Substitutions in a minibinder against an Acidobacteriota beta helix protein

The target was a right-handed beta helix domain-containing protein from an Acidobacteriota bacterium.

Target sequence: MQGSNNSLRWNETTGNGYAVPNDDFGIGILSGDNNLVEENTAYGNTNGIIIFPPATNTRVRGNVVVGNPPIQQSTGVPGTAGVDIWDQSAPGATSFDKNICVTGVNAPCPNLAPSQVPRKPGL

Starting binder: DDDERSFSFYVDLRDASGEVVERLRLPASFLDRDSVALVGDWTVRATPLPGGRPTVRIEHGDSVDEFMLANARRRR

Here is the predicted structure of the unmutated complex.
């Protein structure tokens, strides 16, 4: 049988990181299998959500991940500017569905302005 | 005061069929220190790192899952 099947749901993270190197994040999946990241909100972090290389079969669904980093923190240096969603896991190890995000690395972030797709109270 | 009020970490423990067995709310008091909770067959651990970054580790059978909420809050 696969490992544990946990879900991180309804978490809000903000204001994380403007240190160098800029790999801080609001939510990180460091390792594990079959975990669900669902309906969380991340904003104002260097990176919104990072899925790290050891994680497998991660499902990222229905999150609102925008404004990571805040526009004024861009540096133009890869890896120091951060993105809303950064998938560092192996190809095919993470699936994405119905997230609201603007920027991503290896993540299918739709190019939607947050004011056009309000999903959660308080954004 | 907002810094001290940190966040709660919400995690659902699910069985192999995907059903939620337990819905956990891990408060700052659990996340800010070395903490262990036994919930049914799950072991839930929190390990604070320097700078107030809690790592949450969930163990169930041979499975280990780790999550981190980096710089999510600071304790006073």
């Amino acid at each position: 049988m696969q490992g544990s099947n946990n879900s991180l749901r309804w978490n809000e993270t903000t204001g994380n990181g403007y240190a160098v190197p800029n790999d801080d994040f609001g939510i990180g999946i460091l390792s594990g299998d079959n975990n669900l990241v669902e309906e969380n909100t991340a904003y104002g972090n260097t990176n919104g959500i990072i899925i790290f290389p050891p994680a497998t079969n991660t499902r990222v669904r229905g999150n609102v991940v925008v404004g990571n980093p805040p526009i004024q923190q861009s540096t133009g240096v890869p890896g120091t500017a951060g993105v809303d969603i950064w998938d560092q896991s192996a190809p095919g190890a993470t699936s994405f569905d119905k997230n609201i995000c603007v920027t991503g690395v290896n993540a299918p972030c739709p190019n939607l302005a947050p004011s056009q797709v309000p999903r959660k109270p308080g954004l | 005061d907002d810094d001290e009020r940190s966040f709660s970490f919400y995690v659902d423990l699910r069985d192999a069929s995907g059903e939620v067995v337990e819905r956990l709310r891990l408060p700052a008091s659990f996340l800010d220190r070395d903490s262990v909770a036994l919930v049914g067959d799950w072991t839930v651990r929190a390990t604070p790192l320097p700078g107030g970054r809690p790592t949450v580790r969930i163990e169930h059978g041979d499975s280990v899952d780790e999550f981190m909420l980096a710089n999510a809050r600071r304790r006073r």

All structures and binding effects here were computed rather than measured, so experiments might show something different.

1. Y10S/F67R replaced two aromatic binder residues. Tyr10 had hydrogen-bonded through its backbone to target Arg9 and Asn11, while Phe67 had nestled among target Asn6, Leu8, Ile29 and Asn35. Per the prediction, the pair appeared to compromise binding, so the starting design remained the baseline. The variant could not be placed reliably on the target. A charge beside target Leu8 and Ile29 was plausibly costly, but the two substitutions were not separated.

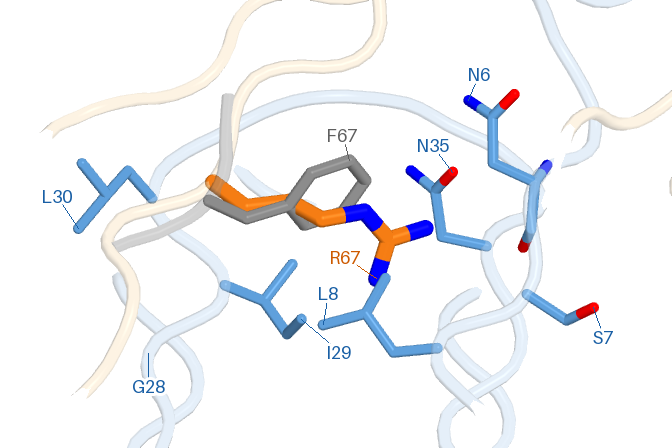
F67R laid onto the earlier design's pose near target Asn6, Leu8, Ile29 and Asn35, with the old side chain gray, the new one orange and target residues blue. Throughout, dashed lines are the polar contacts of just the one model drawn; only those that persist from model to model count as bonds in the text.

2. D12E/G51R changed binder Asp12, which had paired backbones with target Ser7 from strand 1, and Gly51, a loop residue without steady contacts. Adding both was predicted to make binding tighter, and this became the baseline. Glu12 kept the pairing and formed a salt bridge with target Arg9, probably thanks to its extra methylene. Binder Arg51 met target Val20, so either substitution could have contributed.

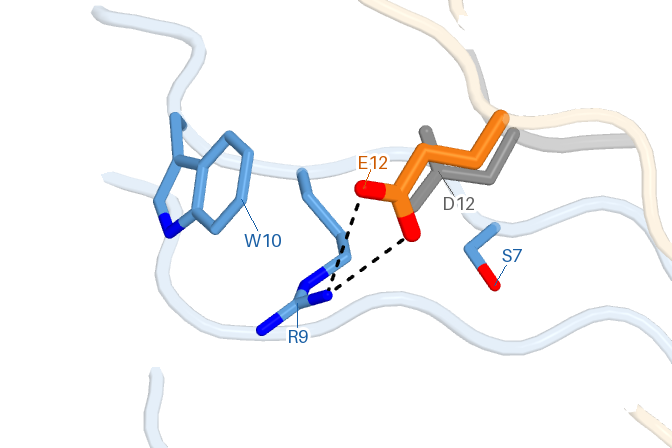
D12E beside target Ser7, Arg9 and Trp10.

3. R14T shortened a strand 1 residue that had rested on target Asn5, hydrogen-bonded to target Ser7 and sat near the like charge of target Arg9. Predicted engagement of the target waned. Thr14 paired backbones with Asn5 but lacked the Ser7 bond, suggesting that arginine's reach was worth more than relief from the repulsion.

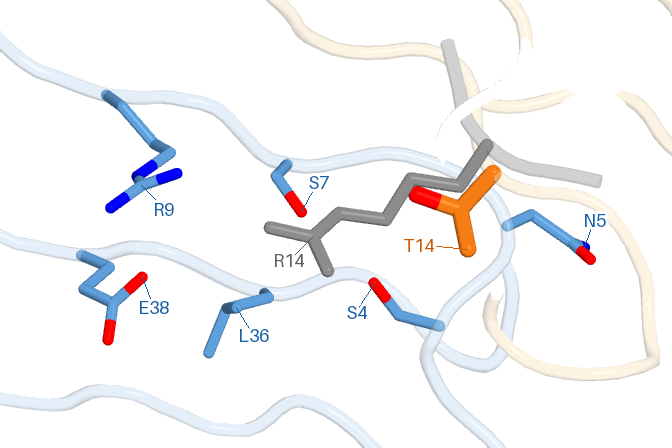
R14T with target Asn5, Ser7 and Arg9.

4. R23M altered a strand 2 residue that had no lasting contact with the target. In the model, it appeared to weaken binding. Met23 settled against target Trp10, while binder Tyr10 shifted from that tryptophan to target Asn11. The new hydrophobic contact may only have displaced an existing one, though that did not fully explain the loss.

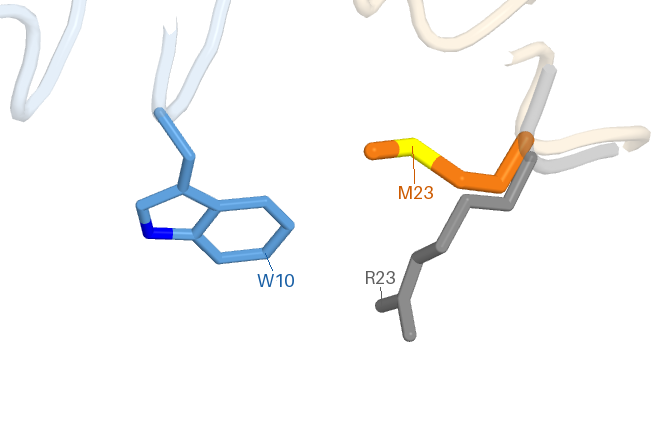
R23M next to target Trp10.

5. L69R/N71H changed binder Leu69, which had lain against target Thr13 and Ile27 from strand 6, and loop residue Asn71, which had grazed target Thr14. Adding the pair was expected to make binding far weaker. No dependable binding arrangement emerged. Putting a charge on a largely nonpolar patch was a likely cause, although the histidine could have shared the blame.

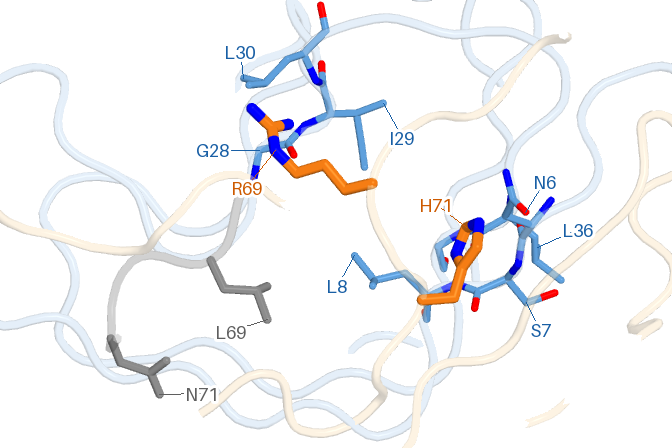
L69R/N71H laid onto the earlier design's pose, with target Leu8, Gly28, Ile29 and Leu30.

6. I58A trimmed a strand 5 side chain that had leaned on target Asn6. Computed engagement fell sharply, and the model could not settle on a placement. That was a large effect for one modest contact, so the isoleucine may also have supported the binder's own fold, which a small alanine would do poorly.

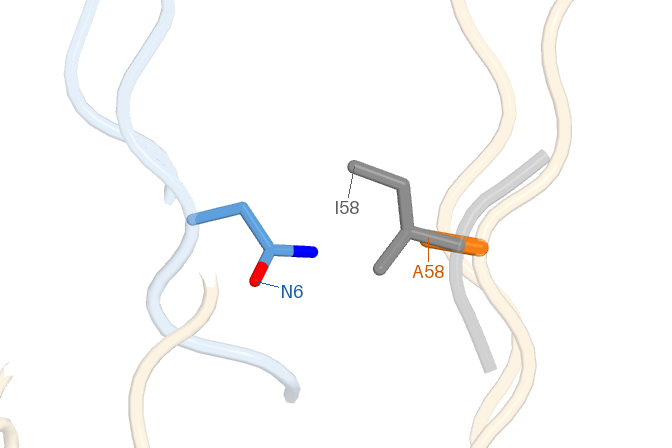
I58A beside target Asn6.

7. E12T removed the binder glutamate that had paired with target Ser7 and formed a salt bridge to target Arg9. Per the prediction, it appeared to compromise binding severely. The complex became uncertain. Threonine generally suits strands, but aspartate and glutamate had both supported a defined interface, which pointed to negative charge near Arg9 as the missing feature.

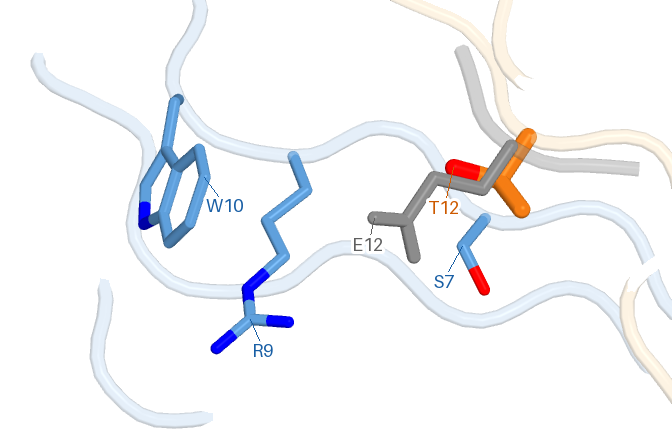
E12T with target Ser7, Arg9 and Trp10.

8. R75Y changed a residue in the binder's C-terminal tail that had held no steady contact. Adding it was predicted to make binding about the same, and the baseline stayed. The tyrosine found no consistent partner either, as might be expected of a mobile tail.

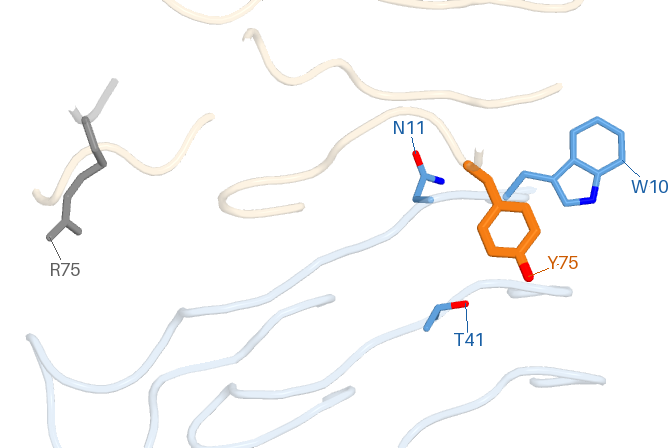
R75Y near target Trp10, Asn11 and Thr41, with the old binder laid onto the new pose.

9. R23Y put an aromatic ring on strand 2, where the arginine had lacked a regular target partner. Modelled engagement declined. Tyr23 made no stable contact, and binder Tyr10 again moved from target Trp10 to Asn11. With methionine also unfavorable, the arginine may have served an indirect role that the contacts did not reveal.

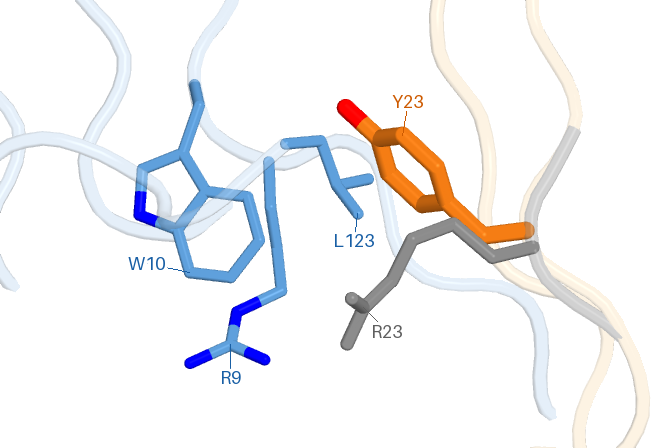
R23Y with target Arg9, Trp10 and Leu123.

10. L69F enlarged the strand 6 leucine that had sat on target Thr13 and Ile27. In the calculation, it appeared to impair binding. Phe69 only brushed target Thr13, Gly26 and Ile27. Hydrophobicity alone seemed insufficient here, and the rigid ring probably fitted less well than the branched leucine.

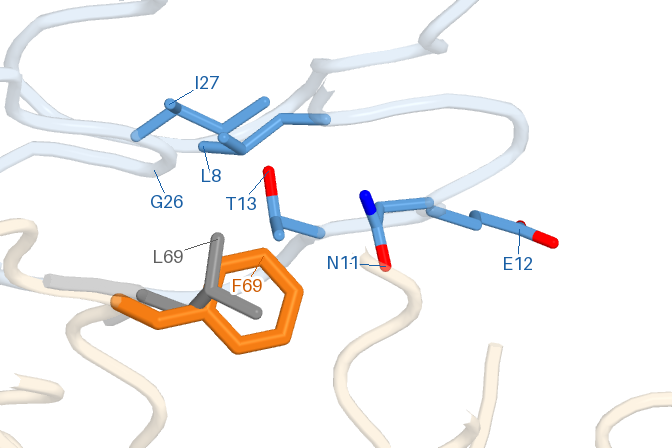
L69F near target Thr13, Gly26 and Ile27.

11. D62R/S63A changed binder Asp62, a loop residue without steady contacts, and Ser63 on strand 6, which had touched target Ser4 and hydrogen-bonded to the backbone of target Gln2. Adding both was expected to make little difference to binding, and neither was kept. Arg62 found no partner, while Ala63 gave up the hydrogen bond and lay against target Gly3 and Ser4. This edge of the interface seemed tolerant.

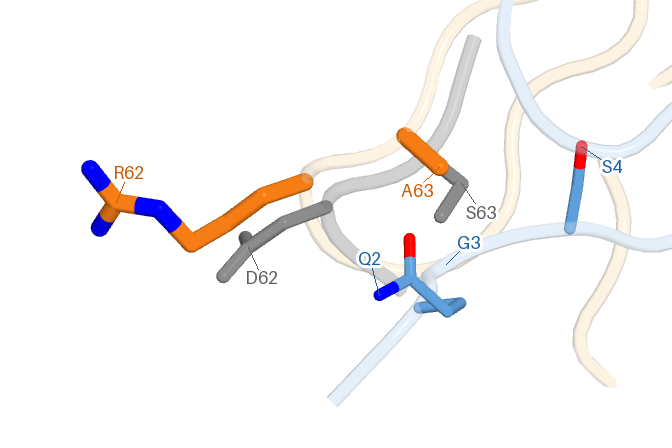
D62R/S63A with target Gln2, Gly3 and Ser4.

12. R14F/R53Q replaced two binder arginines. Arg14 had contacted target Asn5 and Ser7, and loop residue Arg53 had formed a salt bridge with target Asp24. Predicted engagement dropped steeply, leaving no trustworthy structure of the complex. Phenylalanine cannot supply the side-chain hydrogen bond, nor glutamine the salt bridge, so either loss might have mattered.

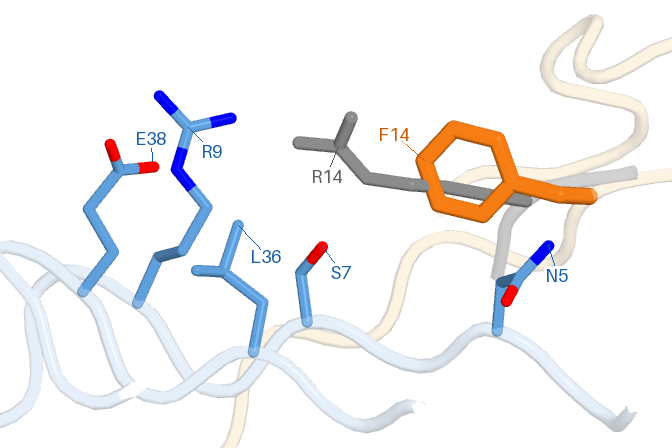
R14F with target Asn5, Ser7 and Arg9.

13. F9I exchanged the strand 1 phenylalanine that had rested on target Leu8. Per the model, it appeared to boost binding, and it joined the baseline. Ile9 only skimmed target Asn11, so direct contact did not explain the gain; a smaller, beta-branched residue may have suited the strand better. Binder Tyr10 moved from target Trp10 to Asn11 here too, which argued against that shift alone explaining the losses at position 23.

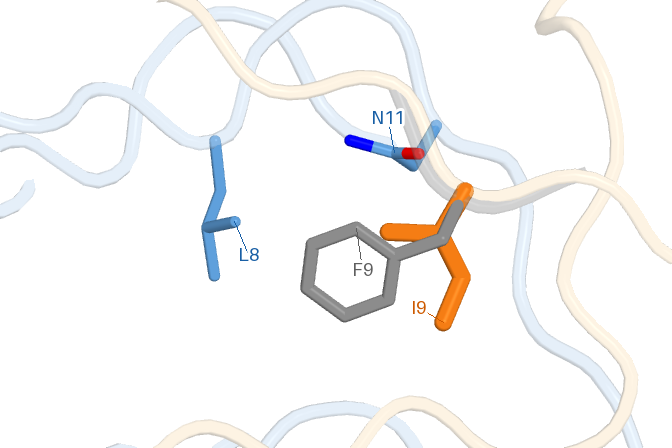
F9I beside target Leu8 and Asn11.

14. E66V/L69F changed two strand 6 residues. Glu66 had paired backbones with target Leu30 and Ser31 and made a further hydrogen bond to Ser31, while Leu69 had touched target Leu8, Asn11, Thr13 and Ile27. Adding the pair was predicted to make binding much weaker. Val66 kept the pairing but lost the extra bond, Phe69 retained only Leu8 and Ile27, and the binder's tail let go of target Trp10 and Glu12. L69F had already been unfavorable alone, so valine's share remained unclear.

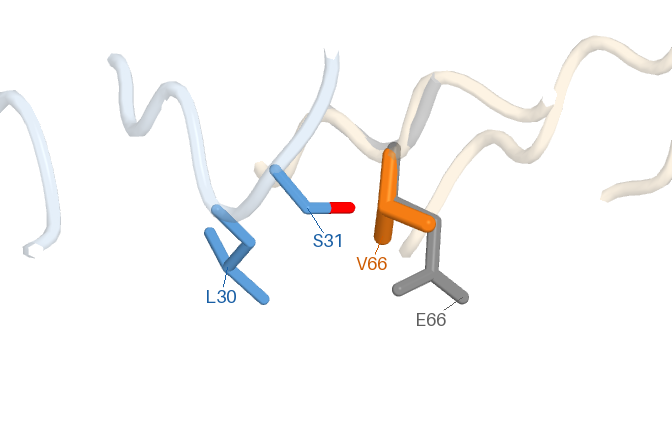
E66V against target Leu30 and Ser31.

15. T55V/M68F changed binder Thr55 on strand 5, which had lightly touched target Leu30, and Met68 on strand 6, which had spanned target Phe25 and Leu30 while pairing with target Gly28. Computed engagement waned greatly. Val55 kept its slight contact, but Phe68 lost Leu30, and binder Phe67 lost target Asn6. The ring may have been too stiff to follow the surface as methionine had.

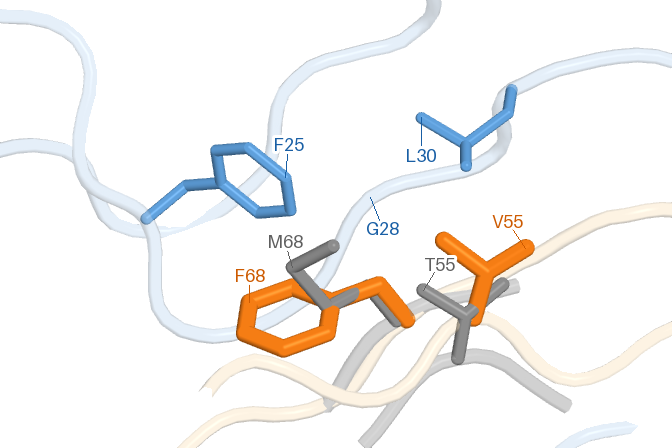
T55V/M68F with target Phe25, Gly28 and Leu30.

16. F67H substituted the strand 6 ring that had fitted among target Asn6, Leu8, Ile29 and Asn35. In the prediction, it appeared to damage binding badly. No reliable placement remained. Histidine is smaller and more polar, so this site probably needed a hydrophobic side chain, consistent with the arginine variant in trial 1.

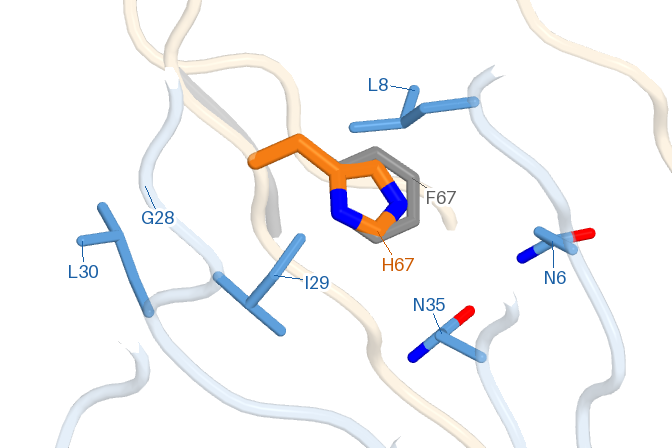
F67H among target Asn6, Leu8, Ile29 and Asn35.

17. R53F/A72Q changed two binder loop residues: Arg53, the salt-bridge partner of target Asp24, and Ala72, which had just reached target Glu12 and Thr13. Adding them was expected to leave binding roughly unchanged, and they were not carried forward. Phe53 lay against target Asn16 and Phe25, and Gln72 hydrogen-bonded to target Thr14 and Asn16. These gains may have been offset by the loss of the salt bridge and of the tail's contacts with target Trp10 and Glu12.

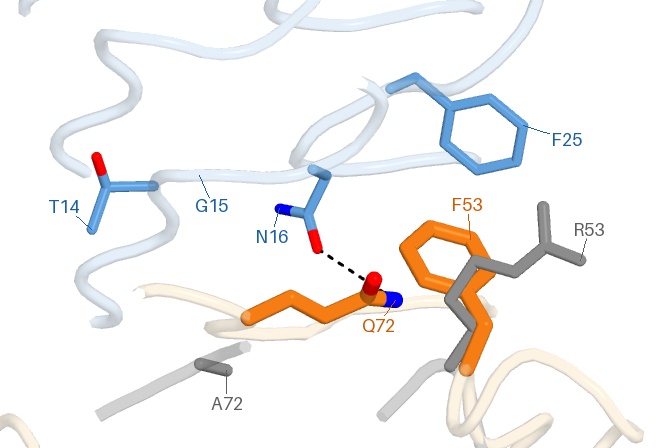
R53F/A72Q near target Thr14, Asn16 and Phe25, with the old binder laid onto the new pose.

18. R53K/D65S changed the same partner of target Asp24, along with Asp65 on strand 6, which had hydrogen-bonded to target Ser4, Asn6, Asn35 and the Asp33 backbone. Predicted engagement intensified, and this became the baseline. Lys53 kept the salt bridge and added contact with target Phe25, while Ser65 kept the bonds to Ser4, Asn6 and Asn35. Some contacts disappeared, including a salt bridge from binder Arg51 to Asp24. Lysine's packing or the removal of a negative charge near target Asp33 could have outweighed them.

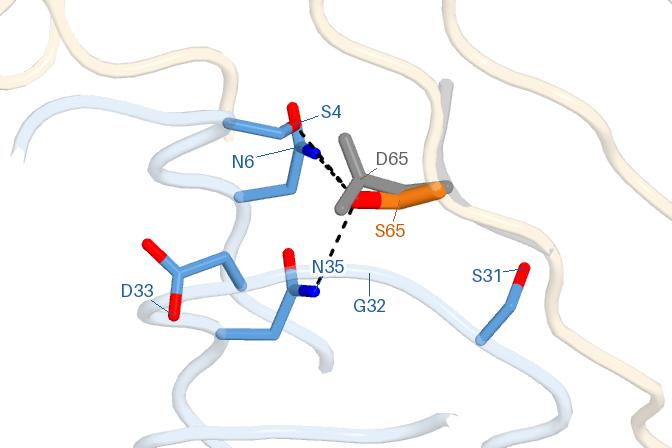
D65S with target Ser4, Asn6, Asp33 and Asn35.

19. M68F, this time alone, replaced the methionine lying across target Phe25 and Leu30. Per the model, it appeared to compromise binding severely. Phe68 kept Phe25 and the backbone bond to target Gly28 but again lost Leu30. This supported the need for a flexible side chain and suggested that M68F could have accounted for trial 15.

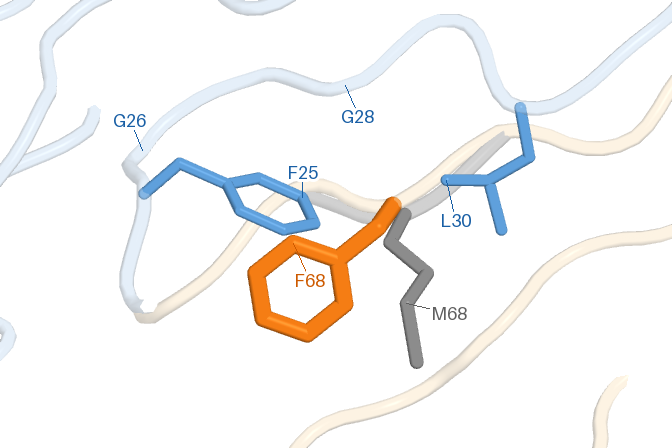
M68F beside target Phe25, Gly26, Gly28 and Leu30.

The best design came from trial 18. It carried F9I/D12E/G51R/R53K/D65S, had a confidently modelled interface and was predicted to bind far better than the start.

Final binder: DDDERSFSIYVELRDASGEVVERLRLPASFLDRDSVALVGDWTVRATPLPRGKPTVRIEHGDSVSEFMLANARRRR

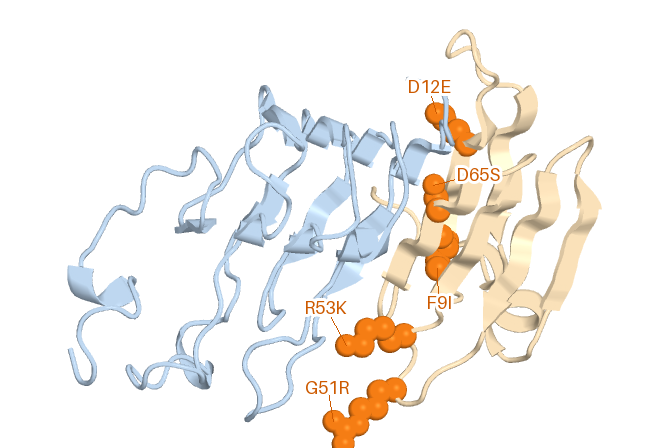
The whole final complex, with the target pale blue, the binder pale orange and side chains that differ from the start as orange spheres.

The predictions favored a binder that paired two strands with the target's backbone: strand 1 along target Asn5 to Asn11, and strand 6 along target Gly28 to Ser31. On strand 6, they preferred hydrophobic side chains of particular shapes: phenylalanine at 67 against target Leu8 and Ile29, flexible methionine at 68 across target Phe25 and Leu30, and leucine at 69 against target Thr13 and Ile27. Binder Ile9, Arg23 and Ile58 were also preferred, perhaps for structural reasons.

Among polar contacts, the predictions favored an acid at binder position 12 facing target Arg9, and arginine at 14 beside target Asn5. The best design also had lysine at 53 for target Asp24, serine at 65 for target Ser4, Asn6 and Asn35, and arginine at 51, though none of these was tested alone. Its Arg75 lay against target Trp10 and Thr41, but the tail's contacts varied between designs and were a weaker guide.

The changes to avoid, by these predictions, were a polar residue at binder position 67, phenylalanine at 68 or 69, a shortened side chain at 14 or 58, and loss of the negative charge at 12.